Interviewer: A phenylalanine on a target loop sits among the side chains of a nanobody. The target is elongation factor 1-beta from Candidatus Micrarchaeota.

Its sequence: MGTAAVIIKVFPESPEMLEKVKCSIQNELKPYKLEEEEVAFGMKALKVTILVKDSSGGSDIEEKLKKIPGVSEVQTEEVTLI

The starting nanobody: QVQLVETGGGLVQPGGSLRLSCTASGYAADFYLDNWVRQAPGKGLEWLSGIFWRSGKTYYVDSVKGRFTISRDNAKNTLYLQMNSLQPDDTAVYFCARVEFGYGGDEEIYWGQGTQVTVSS

A model of the two together, with the target as the first chain:
């Protein structure tokens, strides 16, 4: 009965899409935590924390995120069992 | 670690065009963002444009949108900036910069040496 925290960095296609992508992630995935992060040169990415049951891993979540309109890149940063 | 070398700068008349190149060599990460940044005399750094490695999506600051085009040639490991309709205010040292993203959220920035662009009558 284990739960994992999967932390994914999500890059929008453009700065203008950031808020739309943020809203879409909140509505479609209902993440445990969703934060804005500054990356180099004042650009922003989203740090998405999703709680998943045992053995799901990050790849299914990455595929769902990649399909959201306005998402450019995703990268799983961490998977931690709780 | 990656090394970046810019070429293509020079003197151009107002309204003219230049294409800058940035060739990367050495070890490369799997995930990175390539950028063009400039510094006008006596001013700070101004980010202009970026392109993601995997998606190829491009970003521009509003002041150059429509005049500058970022592109890359993966076979040559070379980043380009096509600059059209150049004005004296575009005079600056132009740098390419690569941001590499590591597992755990770490990022590293590698800079080229810069190439001078001068727009003058």
């Amino acid at each position: 009965m284990g739960t994992a925290a999967v932390i994914i960095k999500v890059f929008p296609e453009s700065p203008e899409m950031l808020e739309k992508v943020k809203c879409s992630i909140q509505n479609e995935l209902k993440p445990y935590k969703l934060e804005e992060e500054e990356v180099a040169f004042g650009m922003k990415a989203l740090k998405v924390t999703i709680l998943v049951k045992d053995s799901s891993g990050g790849s299914d979540i990455e595929e769902k995120l990649k399909k959201i309109p306005g998402v450019s890149e995703v990268q799983t940063e961490e998977v931690t069992l709780i | 670690q990656v090394q970046l070398v810019e070429t293509g700068g020079g003197l151009v008349q107002p309204g003219g065009s230049l294409r800058l190149s940035c060739t990367a060599s050495g070890y490369a990460a799997d995930f990175y963002l390539d950028n063009w940044v400039r510094q006008a005399p006596g001013k700070g750094l101004e980010w202009l444009s970026g392109i993601f490695w995997r998606s190829g999506k491009t970003y521009y600051v509003d002041s150059v949108k429509g005049r500058f085009t970022i592109s890359r040639d993966n076979a040559k490991n070379t980043l380009y900036l096509q600059m059209n309709s150049l004005q004296p205010d575009d005079t600056a040292v132009y740098f390419c910069a690569r941001v590499e993203f590591g597992y755990g959220g770490d990022e590293e920035i590698y800079w080229g040496q810069g190439t001078q662009v001068t727009v003058s009558s």

What surrounds that ring?

Designer: Target Phe41 lies against binder Asn35, Val37, Trp47, Ala97, Val99 and Trp111, numbered sequentially rather than by an antibody scheme. Every structure and outcome here is a computed prediction, not a measurement.

Interviewer: Take A97W/Y103R, in CDR3. Ala97 rests on target Phe41, and Tyr103 on target Glu77. Is the pair neutral for binding?

Designer: No, it's predicted to be detrimental, so the start remains the working design. The variant has no reliable placement on the target. Tryptophan may crowd Phe41, but either substitution could be responsible.

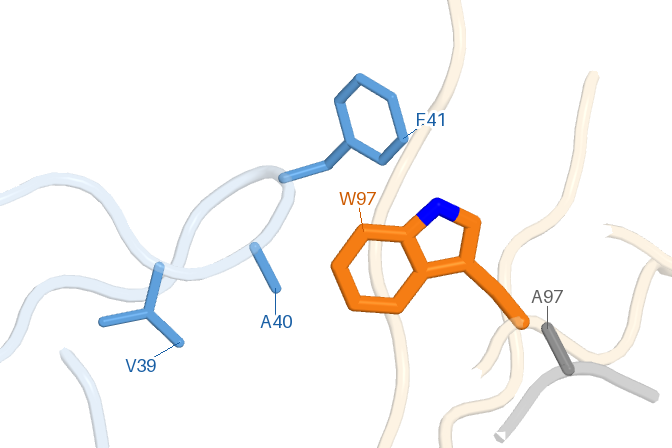
A97W beside target Val39, Ala40 and Phe41, with the old side chain gray, the new one orange and the target's residues blue. The close-ups each come from a single predicted structure, whose polar contacts are dashed; the text counts only contacts that most of the models share.

Interviewer: In CDR2, Lys57 lies against target Glu13 and Ser72, forming a salt bridge with the glutamate. Does K57S strengthen the binder's hold?

Designer: Yes, predicted binding strengthens, and this becomes the working design. Ser57 gives up the salt bridge and hydrogen-bonds to target Ser72. Binder Arg54 also leaves the like-charged target Lys66 and bonds to target Gln75. A short hydroxyl side chain may suit this spot because it costs less to immobilise than a flexible lysine.

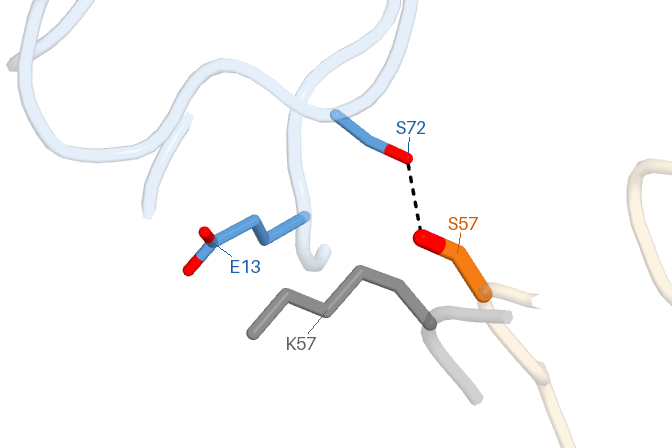
K57S with target Glu13 and Ser72.

Interviewer: Phe31, in CDR1, contacts target Phe11, Glu73 and Gln75. Is F31L affinity-enhancing, affinity-reducing or affinity-neutral?

Designer: Affinity-enhancing, as modelled, and it joins the working design. Leu31 keeps the same partners, while binder Phe101 gains a backbone hydrogen bond to target Gln75 and binder Arg54 moves from Gln75 to Glu73. The smaller hydrophobic side chain perhaps lets neighbouring loops settle against the target strand.

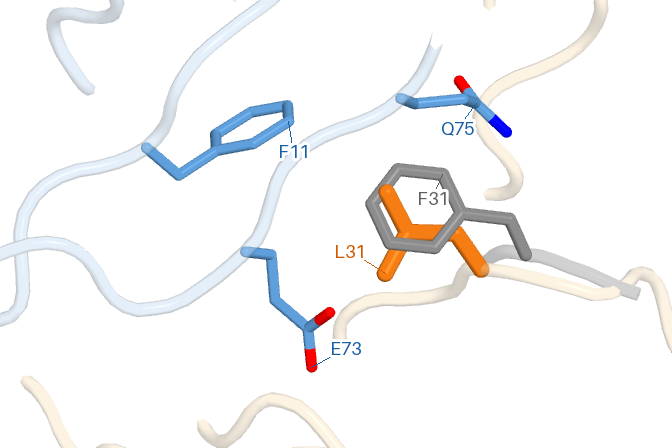
F31L among target Phe11, Glu73 and Gln75.

Interviewer: Binder Leu33 leans on target Met43, and binder Gly102 grazes target Gln75. In what direction, if any, would L33M/G102P move binding?

Designer: Sharply downward in the prediction, so the pair is dropped. Both positions keep their contacts, and binder Tyr59 adds one with target Pro15, which doesn't explain the loss. Proline might restrict CDR3, but its effect can't be separated from methionine's.

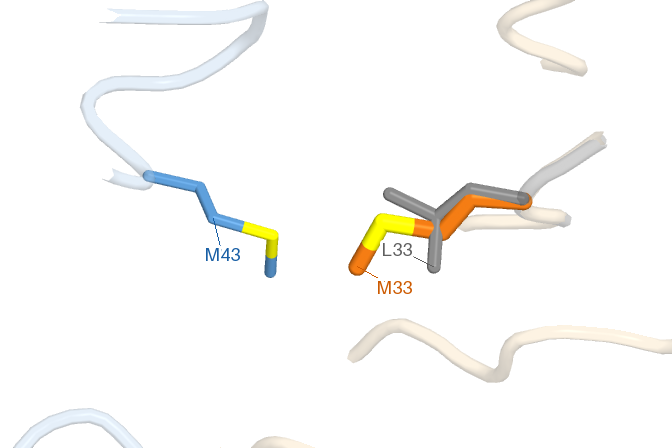
L33M next to target Met43.

Interviewer: Binder Ser57 hydrogen-bonds to target Ser72. Is S57T a neutral change?

Designer: Yes, it's predicted to be neutral, and serine stays. Threonine keeps the bond and adds packing against target Glu13 and Ser72, suggesting that the shared hydroxyl matters more than the extra methyl.

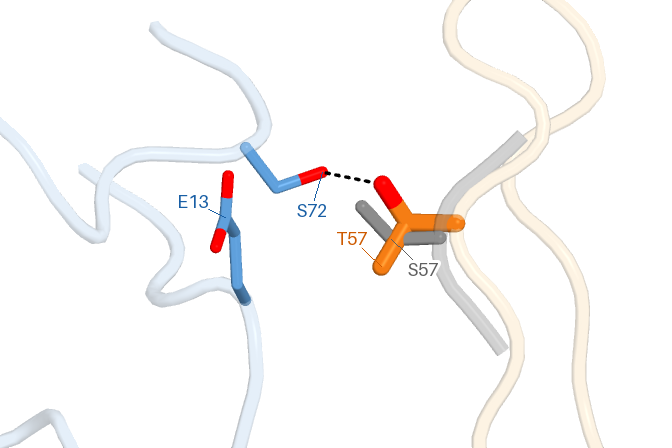
S57T alongside target Glu13 and Ser72.

Interviewer: Binder Tyr103 now only brushes target Thr76 and Glu77. Does Y103F tighten the hold?

Designer: No, computed binding stays roughly where it was, and tyrosine is kept. Phenylalanine still skims Glu77, so the hydroxyl seems to contribute little.

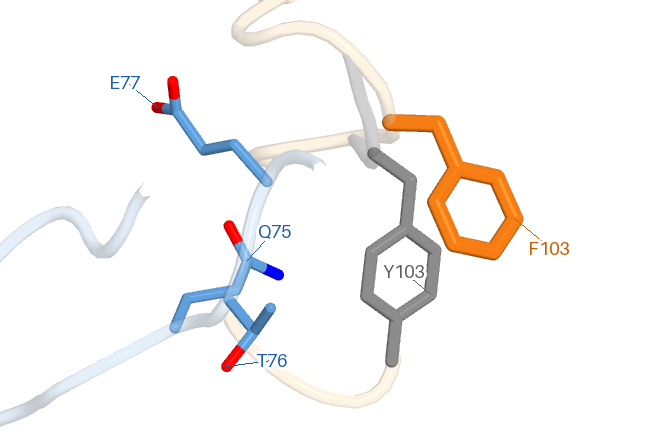
Y103F near target Gln75, Thr76 and Glu77.

Interviewer: In CDR3, Phe101 sits against target Phe11 and Val39, with its backbone bonded to target Gln75. How would you categorise F101I?

Designer: Strongly affinity-reducing, by prediction, so Phe101 stays. Isoleucine reaches Phe11 but loses Val39 and the backbone bond, and binder Glu107 lets go of target Val39 and Ala40. Being hydrophobic is apparently not enough: spanning this patch probably takes a broad, flat ring.

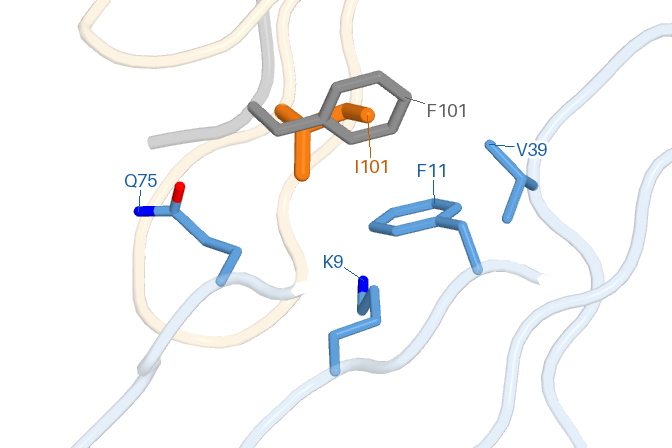
F101I with target Lys9, Phe11, Val39 and Gln75.

Interviewer: Binder Glu107 contacts target Val39 and hydrogen-bonds to the backbone of target Ala40. Which way would E107V move binding?

Designer: Neither way; predicted binding stays put, and glutamate remains. Valine loses the bond and hardly reaches Val39. Those contacts look dispensable, perhaps because the bond only just repays the cost of taking water from a charged group.

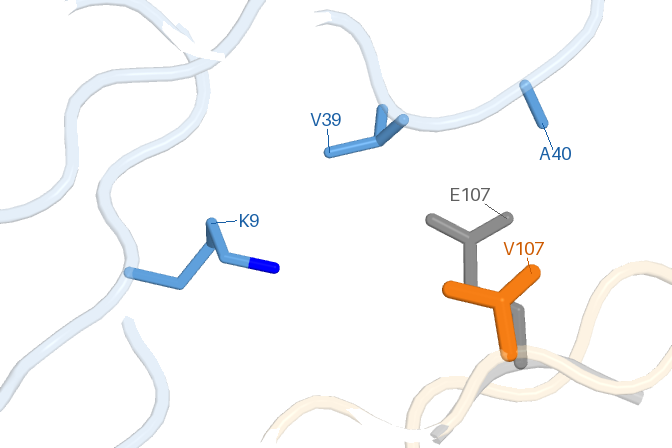
E107V beside target Lys9, Val39 and Ala40.

Interviewer: Binder Leu31 meets target Phe11, Glu73 and Gln75, while binder Tyr103 lightly touches target Thr76 and Glu77. Is L31F/Y103P neutral?

Designer: No, it's computed to be highly detrimental and is set aside. Phe31 has the same neighbours and Pro103 grazes Glu77, but binder Phe101 loses its backbone bond to Gln75. That mirrors F31L, which makes the returning ring a suspect, though proline could contribute.

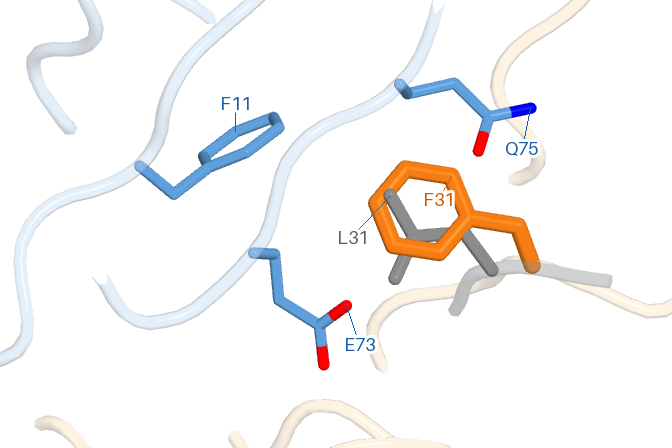
L31F among target Phe11, Glu73 and Gln75.

Interviewer: Binder Arg54 forms a salt bridge with target Glu73, and binder Phe101 covers target Phe11 and Val39. Does R54N/F101H strengthen binding?

Designer: No, predicted binding gets far weaker, and neither is kept. No dependable arrangement of the complex emerges. The pair removes a positive charge and puts a more polar ring on a hydrophobic patch, and either could hurt.

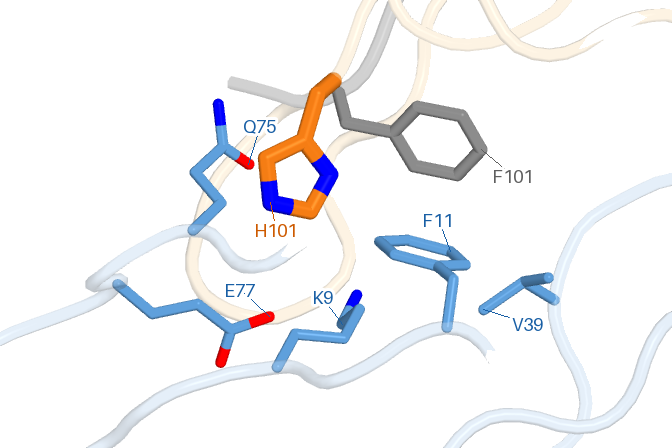
F101H, with the variant laid onto the earlier design's pose, near target Phe11, Val39 and Gln75.

Interviewer: How would you classify F101R alone, replacing that same ring on target Phe11 and Val39?

Designer: As severely affinity-reducing in the model, so the working design stands. The binder's placement is uncertain, leaving no contacts to read. Arginine's charge is presumably costly to bury against those nonpolar side chains.

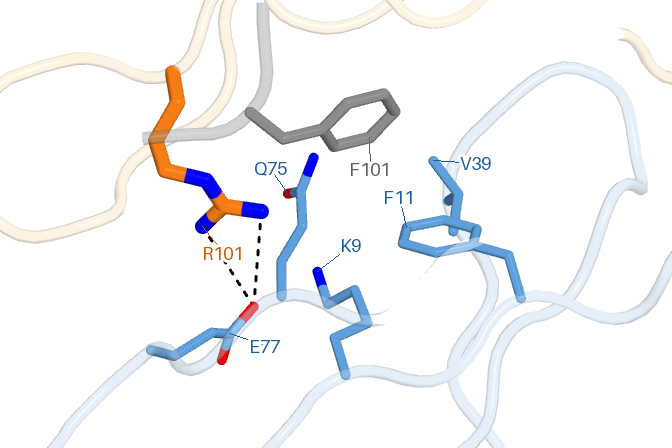
F101R with target Lys9, Phe11, Val39, Gln75 and Glu77.

Interviewer: Back to binder Leu31, against target Phe11, Glu73 and Gln75. Where would L31N take binding?

Designer: Steeply downward, as predicted, so leucine stays. Asparagine hydrogen-bonds to Gln75 but leaves Phe11 and Glu73, and binder Phe101 loses its backbone bond. With phenylalanine also behind leucine, the position seems to want a medium-sized hydrophobic residue.

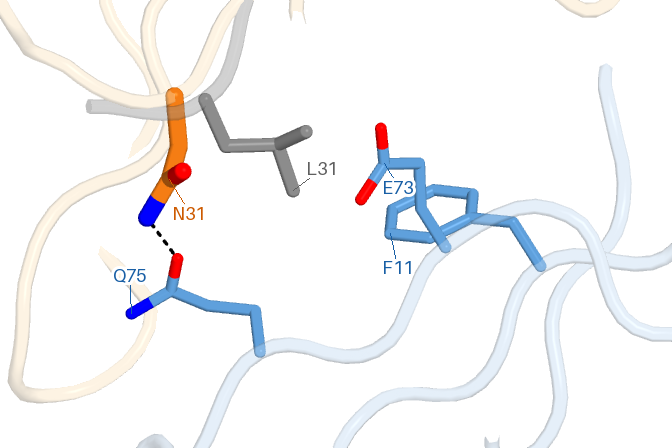
L31N beside target Phe11, Glu73 and Gln75.

Interviewer: Binder Leu33 rests on target Met43. Is L33D neutral as far as binding goes?

Designer: No, it's expected to be very detrimental and isn't carried forward. The complex has no trustworthy pose. A likely cause is that aspartate brings a charge against methionine, which offers nothing to balance it.

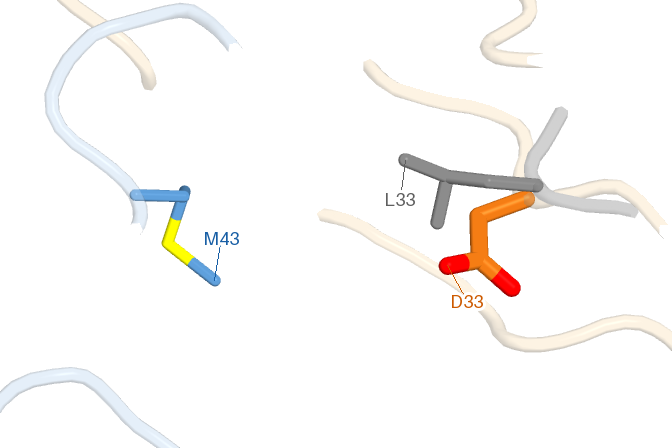
L33D next to target Met43.

Interviewer: Val99, in CDR3, lies against target Ala40 and Phe41. Does V99I improve the grip?

Designer: No, modelled binding gets weaker, and valine remains. Isoleucine keeps both partners, and binder Glu107 even gains a salt bridge to target Lys9, so the contacts don't account for it. There may be little room for another methyl group.

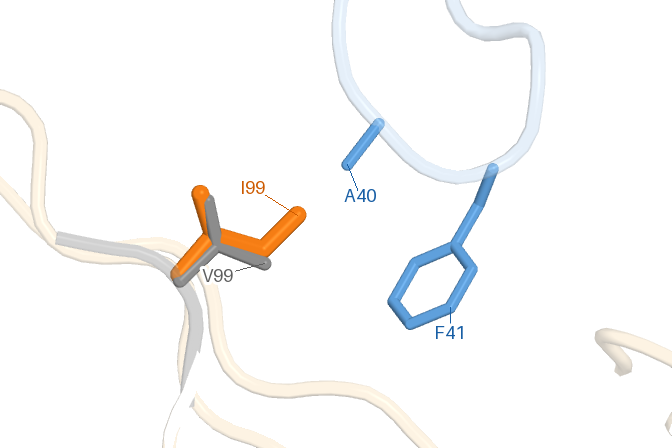
V99I with target Ala40 and Phe41.

Interviewer: Trp53, in CDR2, has no lasting target contact, and Gly102, in CDR3, just brushes target Gln75. Which category fits W53N/G102L?

Designer: Affinity-enhancing, by prediction, and both enter the working design. Asn53 makes no steady contact either, and Leu102 only grazes Gln75, so the contacts leave the gain unexplained. The loops' preferred shapes may change, but neither substitution can take the credit alone.

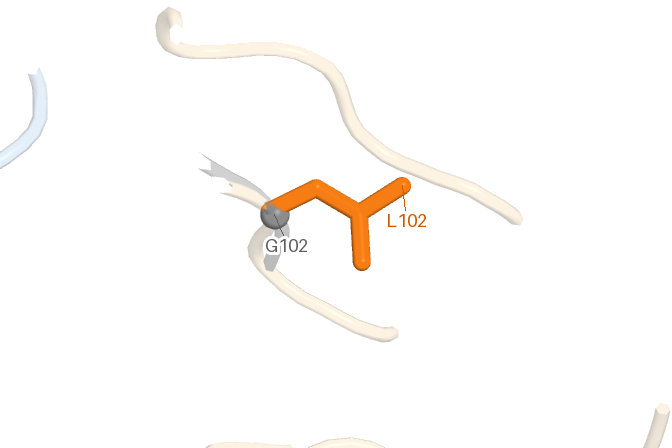
G102L, with no target residue close enough to be drawn.

Interviewer: Binder Phe52 touches target Phe11, Met43 and Glu73, and binder Ser55 hydrogen-bonds to target Ser72 and Glu73. In what direction would F52Y/S55G move binding?

Designer: Far downward in the prediction, so both are dropped. Tyr52 retains only Phe11, and Gly55 only the backbone bond to Glu73. The added hydroxyl may fit poorly, the lost one may anchor CDR2, or both.

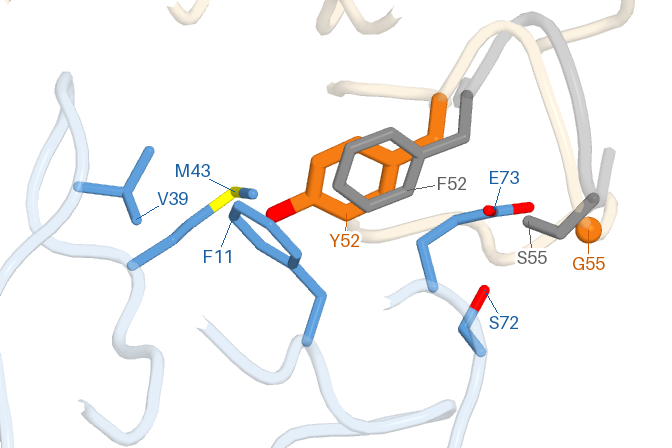
F52Y/S55G among target Phe11, Met43, Ser72 and Glu73.

Interviewer: Binder Tyr103 now lies along target Glu77 and Glu78. Is Y103P by itself neutral?

Designer: Yes, neutral as computed, and tyrosine stays. Proline makes only glancing contact with Glu77, so the aromatic ring seems optional. That points toward Phe31 as the trouble in L31F/Y103P, although the surrounding sequence now differs.

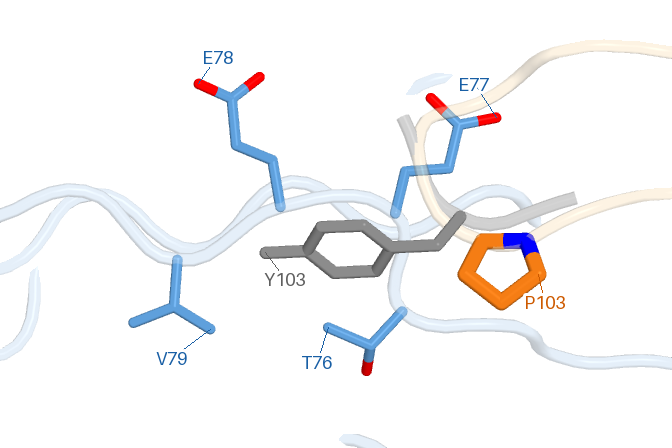
Y103P near target Thr76, Glu77, Glu78 and Val79.

Interviewer: Binder Asn35 and Val99 both meet target Phe41, and the valine also touches target Ala40. Does N35P/V99Y strengthen the hold?

Designer: No, predicted binding is much weaker, and the pair is left out. Pro35 still meets Phe41, and Tyr99 spreads across target Val39, Ala40, Phe41 and Met43. But the binder shifts, pulling its Leu31 off target Glu73 and Gln75 and its Phe52 off target Phe11. Tyrosine may act as a wedge, or proline may distort the backbone.

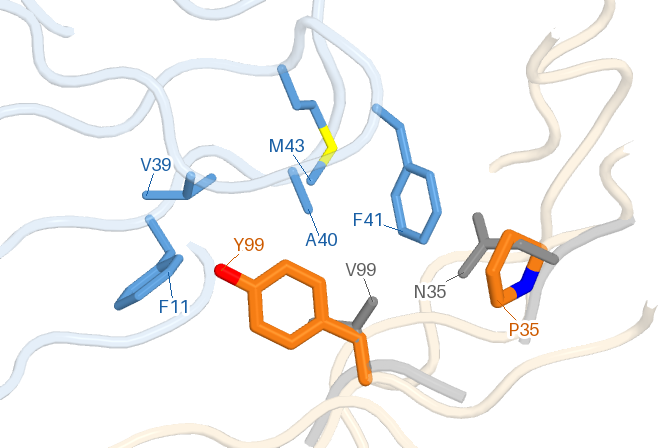
N35P/V99Y, with the old binder laid onto the new pose, near target Val39, Ala40, Phe41 and Met43.

Interviewer: Which design comes out best overall?

Designer: The one carrying F31L/W53N/K57S/G102L. It is predicted to bind far better than the start, with a confidently modelled interface.

Its sequence: QVQLVETGGGLVQPGGSLRLSCTASGYAADLYLDNWVRQAPGKGLEWLSGIFNRSGSTYYVDSVKGRFTISRDNAKNTLYLQMNSLQPDDTAVYFCARVEFLYGGDEEIYWGQGTQVTVSS

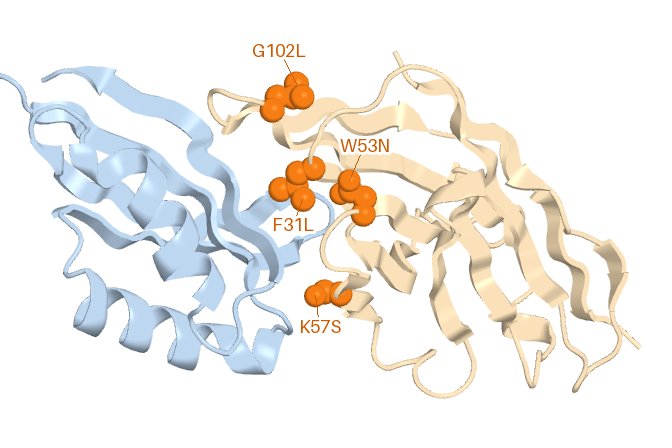
The whole final complex, with the target pale blue, the binder pale orange and the side chains that differ from the start as orange spheres.

Interviewer: What does this target want from a binder?

Designer: The predictions favor a close fit around target Phe41, with compact binder residues Asn35, Ala97 and Val99 beside framework Val37, Trp47 and Trp111. Over the target's hydrophobic Phe11, Val39 and Met43, they favor binder Phe101, Phe52 and Leu33, although the case for Phe52 rests on its contacts and a paired substitution.

Along the target strand from Ser72 to Glu77, they favor a medium hydrophobic residue at binder position 31 and a small hydroxyl side chain at 57. Binder Ser55, Arg54 and the backbones of Phe101 and Gly104 supply further polar contacts there. Binder positions 103 and 107 are more forgiving, and Asn53 and Leu102 are supported only as a pair.

The predictions argue against charge at binder positions 33 and 101, a polar residue or a large ring at 31, giving up the ring at 101, and extra bulk beside target Phe41.